Substitutions in a minibinder against a PRD domain-containing protein

The binder covers a largely helical surface of a PRD domain-containing protein from Bacillota, where aliphatic side chains and tyrosines lie alongside polar and charged groups. All structures described here, and all gains, losses and ties in binding, are computed rather than measured.

Target sequence: MTLVDHISYALTRYEKNITIQNRLLWELKKFYPKEFEIGKYAVEYINNKLNVKLPEEEAGNIAFHVVNAQTDEAEMQNTMLTIRMLKDIFNIIQYNFGITIDKDSLNYSRFLTHLQFFVQRLLDDRMIESKENFIFEQMIKEYPKEVKCARLIGDYVKKVLNKEISNEELLYLTIHIVRIVQK

Starting binder sequence: SPKRRMIETLSVAHAVSKGMIKMDPGMKPKIRRRIERDIRKYEREARKLMKEEGLEYLTDFYLN

Predicted complex (target, then binder):
Amino acid sequence: MTLVDHISYALTRYEKNITIQNRLLWELKKFYPKEFEIGKYAVEYINNKLNVKLPEEEAGNIAFHVVNAQTDEAEMQNTMLTIRMLKDIFNIIQYNFGITIDKDSLNYSRFLTHLQFFVQRLLDDRMIESKENFIFEQMIKEYPKEVKCARLIGDYVKKVLNKEISNEELLYLTIHIVRIVQK
Amino acid sequence: SPKRRMIETLSVAHAVSKGMIKMDPGMKPKIRRRIERDIRKYEREARKLMKEEGLEYLTDFYLN
């Protein structure tokens, strides 16, 4: 579905006074804030240019399109799976450390960006290649709780995607978990 | 008018597509090239429809 199609449908809904709910709107704002900003810009531009009043739900629909357009596979199913995986991974971390991560913090924003890239690599079958890595063995000794959390995420990934994550991806996760839990 | 609405829709899609490239400097080259093709397509289609409707005097308004 093209951007022209999304805009045309949004205008048709507006003309017919059709009210929609986007069940993923809140999660889109949370997990794809940059893409949601593009969606908001688009709706503001449409409203000013065409003198209409498209609701925020249409910004969410355009944000969905932007997320899909930034992948080689423009599938809504992959976007929904990514959002679900991000939610579950954050829950694993927060439960494992007994914390609530401040979603307005810079540390959250940086970690979210890294998790988005991690999930995208998994879905695109582009995992960082596994090599035996003495650095990862040292991380086990220094940060055993964070390594344990990364392995729990690995178990989750195996359950959802039937994929074994590499030691290099475990190291990547461990480094970022260390940063988000120590501040 | 259906053609005028299509011109307006293409104008918006054109502007938003340019914004997507500008707002994401780290965009994958394949994705950027796809969006750039879409921008050129929207411009061509909008110009064609504007010529058919006698609206070429509004080119700057719709495409700039």
């Amino acid at each position: 579905m093209t951007l022209v199609d999304h805009i045309s449908y949004a205008l048709t809904r507006y003309e017919k006074n059709i009210t929609i709910q986007n069940r993923l709107l809140w999660e889109l704002k949370k997990f794809y804030p940059k893409e949601f900003e593009i969606g908001k810009y688009a709706v503001e531009y449409i409203n000013n240019k065409l003198n209409v009043k498209l609701p925020e739900e249409e910004a969410g629909n355009i944000a969905f399109h932007v997320v899909n357009a930034q992948t080689d596979e423009a599938e809504m199913q992959n976007t929904m799976l990514t959002i679900r995986m991000l939610k579950d991974i954050f829950n694993i971390i927060q439960y494992n450390f007994g914390i609530t991560i401040d979603k307005d913090s810079l540390n959250y924003s940086r970690f979210l960006t890294h998790l988005q890239f991690f999930v995208q690599r998994l879905l695109d079958d582009r995992m960082i290649e596994s090599k035996e890595n003495f650095i990862f063995e040292q991380m086990i000794k220094e940060y055993p709780k964070e390594v344990k959390c990364a392995r729990l995420i690995g178990d989750y990934v195996k359950k959802v995607l039937n994929k074994e994550i590499s030691n290099e991806e475990l190291l990547y996760l461990t480094i970022h978990i260390v940063r988000i839990v120590q501040k | 008018s259906p053609k005028r609405r299509m011109i307006e829709t293409l104008s918006v899609a054109h502007a938003v597509s340019k914004g997507m490239i500008k707002m994401d400097p780290g965009m994958k080259p394949k994705i950027r090239r796809r969006i750039e093709r879409d921008i050129r397509k929207y411009e061509r289609e909008a110009r064609k429809l504007m010529k058919e409707e006698g609206l070429e005097y509004l080119t700057d308004f719709y495409l700039n």

Helix 1 of the 64-residue binder supplies most of the starting contacts, including those with target L3, V4, I7, I38 and Y45. Helix 2 reaches target V4 and A69 to T71, and helix 3 meets target K49. Each mutant is made from the parent sequence, meaning the best design up to that point. Substitutions always refer to the binder.

1. K28→S/Y42→H/F61→Y. Binder K28 lies in a loop without steady target contact, Y42 in helix 2 rests on target V4, and F61 in helix 3 meets target K49 through packing and a backbone hydrogen bond. The mutant's predicted affinity, set against the parent sequence, comes out behind. H42 and Y61 keep their packing, but the bond to K49 disappears, as do hydrogen bonds from binder R5 to target S8 and T12. These losses may explain the decline, though no single substitution can be blamed.

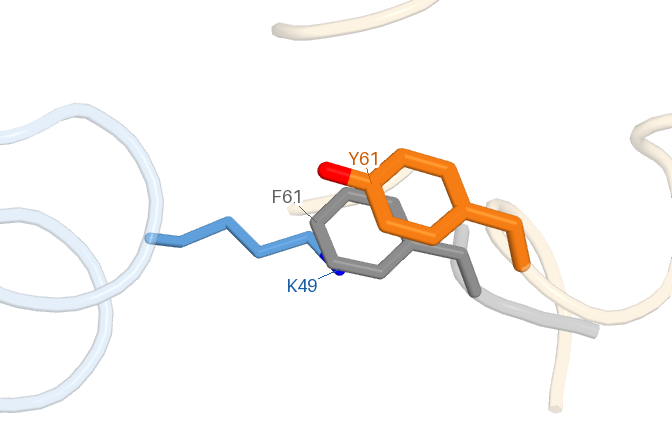
F61→Y beside target K49, with the old side chain gray, the new one orange and the target blue. These views use one predicted model apiece and draw its polar contacts as dashes; the description keeps to bonds found in a majority of the models.

2. V16→K/R34→H/F61→Y. Binder V16 in helix 1 sits against target L3 and A42, R34 in helix 2 hydrogen-bonds to the backbone of target A69 and T71, and F61 contacts target K49. Carrying these substitutions, the binder is expected to attach far less firmly. No reliable bound arrangement emerges. Burying a lysine charge among nonpolar groups is one plausible cause.

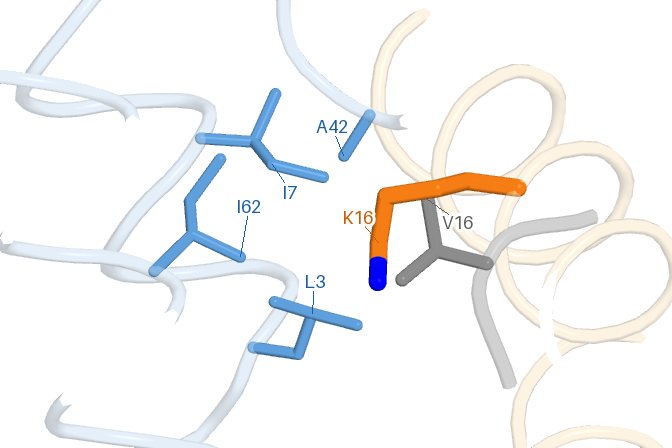
V16→K with target L3, I7, A42 and I62.

3. T9→D/V12→I. In helix 1, T9 touches target V4 and I7, and V12 touches target I7, Y45 and I46. Judged against the parent sequence, the pair confers diminished predicted binding. I12 additionally reaches target L50, but D9 leaves its nonpolar neighbours to hydrogen-bond with target S8, and binder F61 loses target K49. Aspartate probably suits this hydrophobic patch poorly.

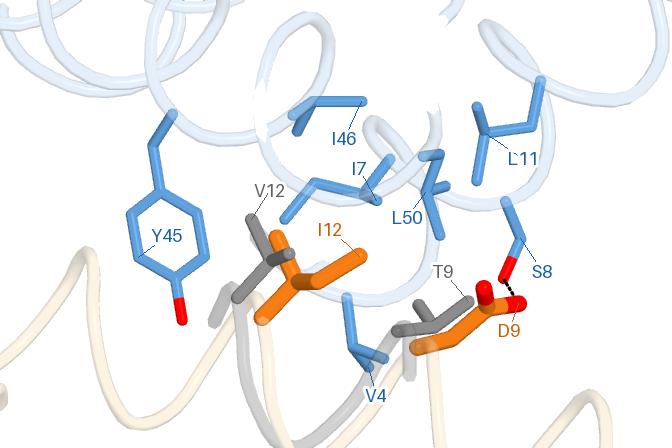
T9→D/V12→I with target V4, I7, S8, Y45, I46 and L50.

4. T9→M. Here only the threonine against target V4 and I7 changes. Grafting methionine onto the parent sequence loosens its modelled grip. M9 lies against target S8 instead, and binder R5 loses its hydrogen bonds to target S8 and T12. Hydrophobicity alone seems insufficient, perhaps because a long, flexible chain fits less well than a compact, branched one.

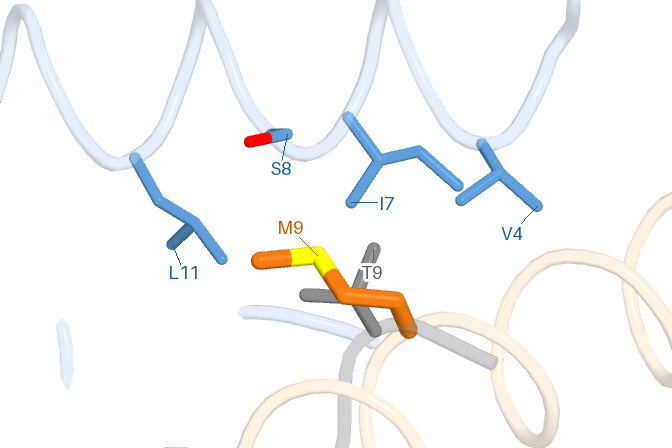
T9→M with target V4, I7, S8 and L11.

5. R5→L/A13→P/Y42→Q. Binder R5 in helix 1 hydrogen-bonds to target T12 and the S8 backbone, leans on target L11 and forms a salt bridge with target E15. Binder A13 and Y42 touch target L3 and V4, respectively. Modelling indicates that the combination greatly weakens the interface. The binder cannot be placed with confidence. Proline may disrupt helix 1, and leucine cannot reproduce arginine's polar interactions.

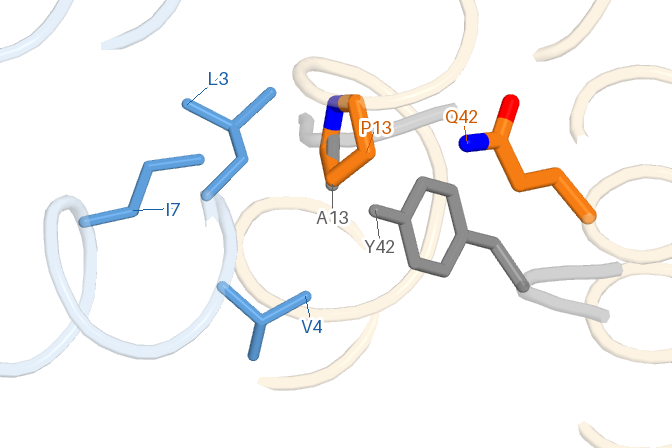
A13→P/Y42→Q with target L3, V4 and I7.

6. R5→V. This replaces only the arginine spanning target S8, L11, T12 and E15. The mutant is predicted to be affinity-lowering. V5 makes no lasting contact with the target, presumably because it is short and has neither a charge nor a side-chain hydrogen-bond donor.

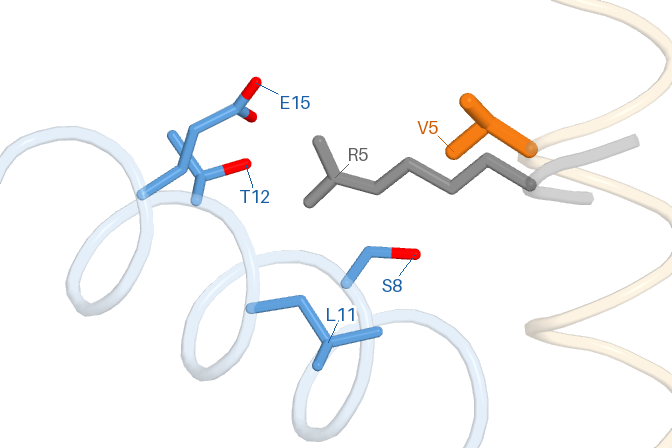
R5→V with target S8, L11, T12 and E15.

7. R5→Y/K28→Y. The same arginine changes together with the loop lysine, which has no steady partner. In computed affinity, the mutant trails the parent sequence. Y5 keeps a hydrogen bond to the target S8 backbone but loses target L11, T12 and E15, while Y28 remains unengaged. A new contact between binder D24 and target K34 apparently cannot offset the missing salt bridge.

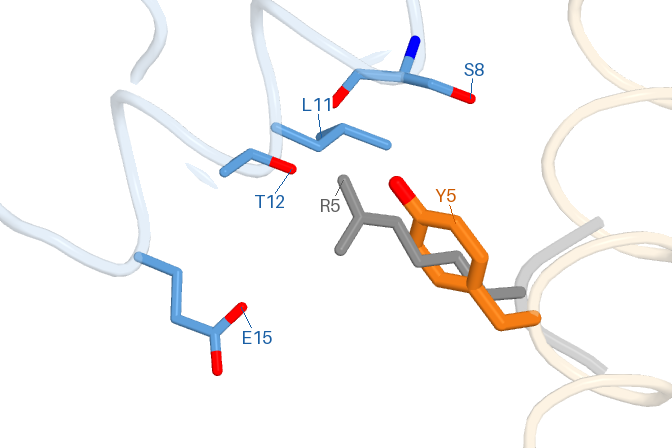
R5→Y with target S8, L11, T12 and E15.

8. R5→K. Lysine replaces the arginine that pairs with target E15 and hydrogen-bonds to target S8 and T12. With this substitution, the binder is expected to attach about as firmly, and the parent sequence is retained. K5 preserves only the salt bridge. Taken with the valine and tyrosine mutants, this suggests that charge pairing is the main contribution of position 5.

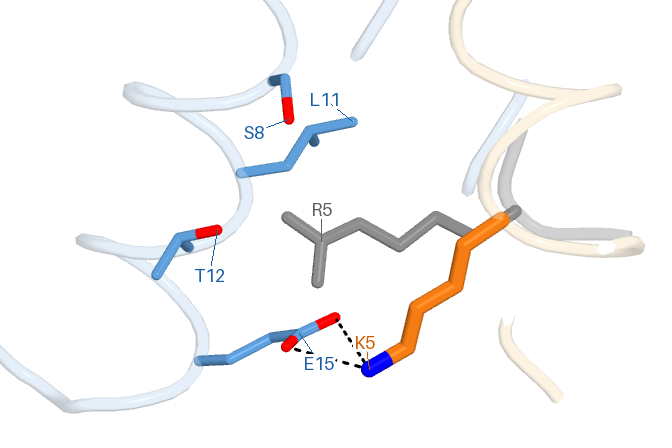
R5→K with target S8, L11, T12 and E15.

9. M20→E/I31→P/F61→L. Binder M20 in helix 1 nestles against target I38 and V66, I31 in helix 2 against target Q70 and T71, and F61 against target K49. Relative to the parent sequence, the set confers sharply diminished predicted binding. There is no dependable structure from which to read new contacts. A carboxylate at a hydrophobic site and a proline within a helix are both plausible liabilities.

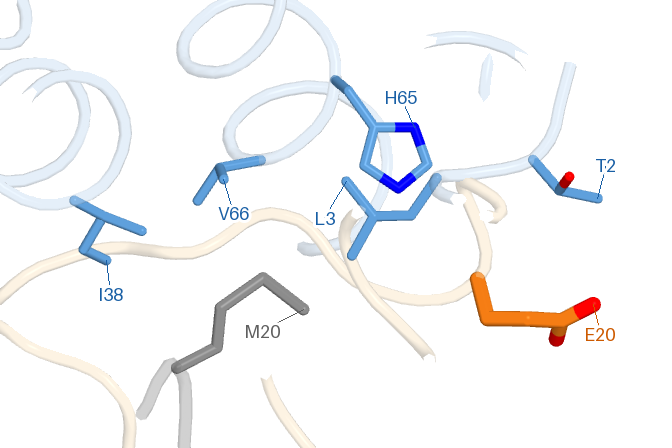
M20→E, laid onto the parent's pose, with target T2, L3, I38, H65 and V66.

10. A13→S/A15→R/Y42→L. The two helix 1 alanines touch target L3 and Y45, respectively, and Y42 touches target V4. Introducing these substitutions loosens the parent's predicted grip. S13 contacts target L3 and V4, and R15 stays on target Y45, but L42 only grazes V4. Reduced packing at position 42, or a hydroxyl among nonpolar groups at 13, could be responsible.

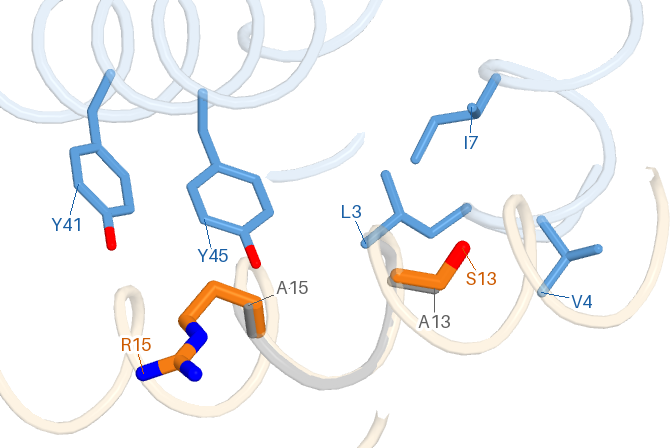
A13→S/A15→R with target L3, V4, I7, Y41 and Y45.

11. E8→D/T9→I/R47→K. Binder E8 in helix 1 lies against target L50, T9 contacts target V4 and I7, and R47 in helix 2 has no steady target partner. The calculations indicate a stronger interface, and this mutant becomes the parent sequence. I9 retains target V4 and I7 and adds S8 and L11, although binder R5 loses its bond to the target S8 backbone. D8 still touches target L50, and K47 stays unengaged. Isoleucine, branched like threonine but wholly nonpolar, is the likeliest contributor, though it is not tested alone.

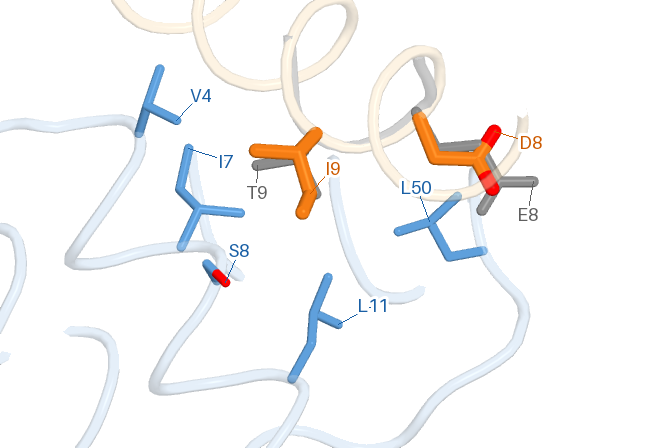
E8→D/T9→I with target V4, I7, S8, L11 and L50.

12. M6→I/G19→L/F61→E. In helix 1, M6 has no steady target contact and G19 just brushes target Y41, while F61 in helix 3 holds target K49. The mutant is predicted to be roughly affinity-preserving and is not carried forward. I6 remains free, L19 covers target I38 and Y41, and E61 forms a salt bridge with target K49. The contacts do not explain why these additions bring no net gain.

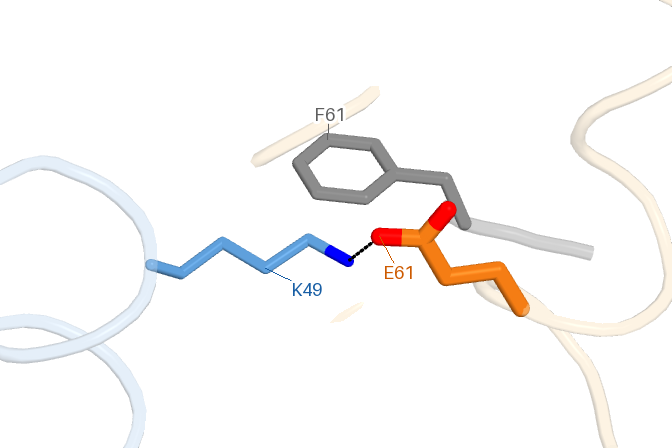
F61→E beside target K49.

13. A15→V. The original alanine faces target Y45. Predicted affinity comes out about even with the parent sequence, which is kept. V15 touches target Y41 as well as Y45, but among other shifts binder M20 loses target I38 and binder F61 loses its hydrogen bond. Gains and losses may cancel.

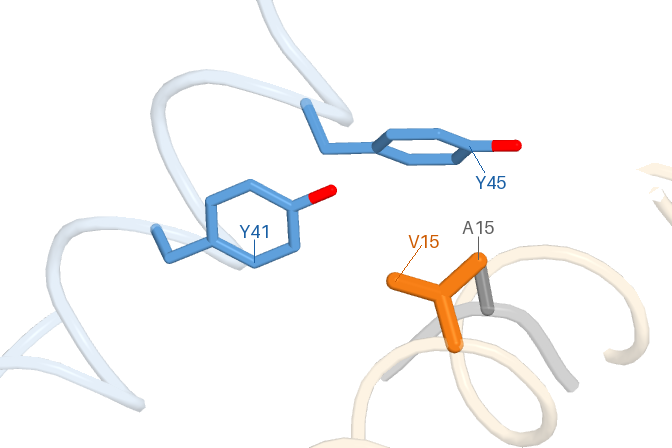
A15→V with target Y41 and Y45.

14. F61→V. The phenylalanine provides packing and a backbone hydrogen bond to target K49. Carrying valine, the binder is expected to attach with similar firmness, and the parent sequence stays. V61 has no persistent target contact, which suggests that this position's interactions with K49 contribute little.

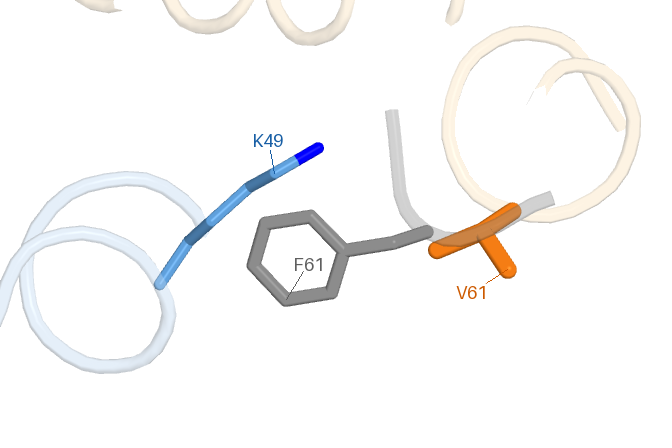
F61→V beside target K49.

15. R5→Y/F61→I/Y62→F. In the current parent, R5 bonds to target T12 and E15, F61 contacts target K49, and neighbouring Y62 skims that lysine. Compared with the parent sequence, the combination confers weaker computed binding. Y5 only rests on target L11, while F62 largely takes over K49 from I61. Loss of the salt bridge to target E15 is again the likely cost.

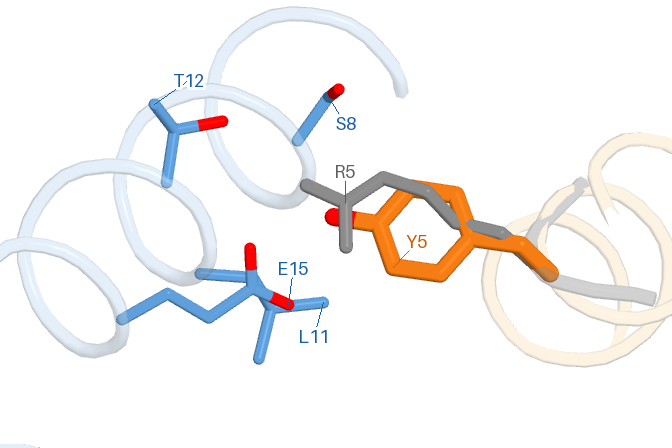
R5→Y with target S8, L11, T12 and E15.

16. V12→I/F61→Y. Binder V12 sits among target I7, Y45 and I46, and F61 lies against target K49. Grafting both substitutions onto the parent sequence improves its predicted grip, and both are carried forward. I12 keeps valine's partners and extends to target L50, while Y61 retains the K49 packing without the hydrogen bond. Fuller hydrophobic packing at position 12 is a reasonable explanation, although neither change is isolated. Both appear earlier in unfavorable combinations, where companion substitutions may mask a benefit.

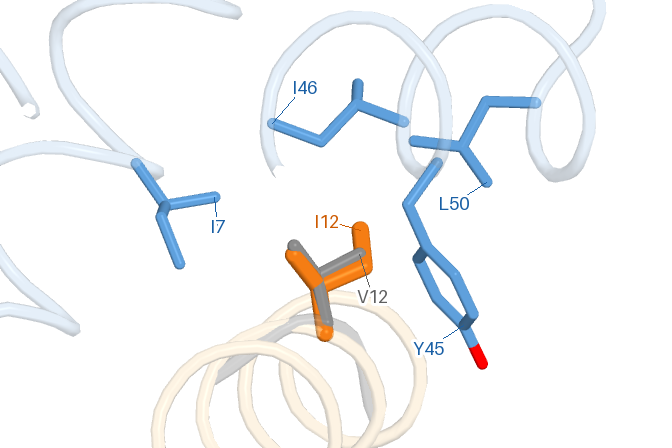
V12→I with target I7, Y45, I46 and L50.

17. G19→K. This helix 1 glycine scarcely reaches target Y41. Modelling indicates that lysine strengthens the interface, and the substitution is retained. K19 lies against the tyrosine, while binder M23 loses a contact with target E37. Lysine's methylene groups may supply useful packing, and replacing glycine may steady the helix. Leucine could do both, so the tie in mutant 12 may reflect its accompanying substitutions or a preference here for a charged tip.

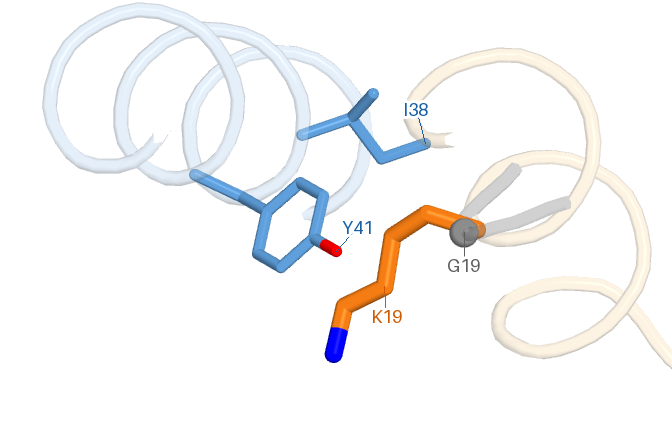
G19→K with target I38 and Y41.

The best design overall is mutant 17, which carries E8→D/T9→I/V12→I/G19→K/R47→K/F61→Y relative to the start. It is predicted to bind far better than the starting binder, and its interface is modelled with confidence.

Final binder sequence: SPKRRMIDILSIAHAVSKKMIKMDPGMKPKIRRRIERDIRKYEREAKKLMKEEGLEYLTDYYLN

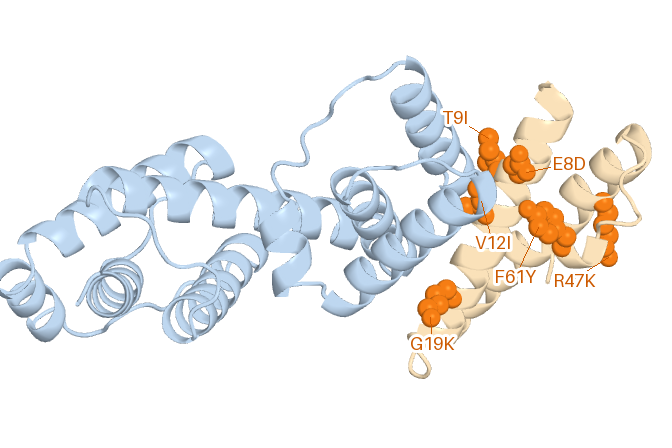
The whole final complex, with the target pale blue, the binder pale orange and side chains that differ from the start as orange spheres.

For this target, the predictions favor a closely fitted nonpolar face on binder helix 1. Isoleucine is favored at position 9, against target V4, I7, S8 and L11, and at position 12, against target I7, Y45 and I46. Binder A13, V16 and M20 continue this face over target L3, A42, I38 and V66. Position 5 calls for arginine or lysine to pair with target E15, position 19 benefits from lysine against target Y41, and position 15 accepts alanine or valine against target Y45. In helix 2, the best design keeps I31 on target Q70, R34 bonded to the target A69 backbone and Y42 on target V4, although their separate contributions are unresolved. Binder position 61 appears permissive.

The predictions disfavor removing the positive charge at binder position 5 and placing methionine at 9. On the less direct evidence of combined substitutions, they also argue against aspartate at 9, charged side chains at 16 or 20, and proline within the contacting helices.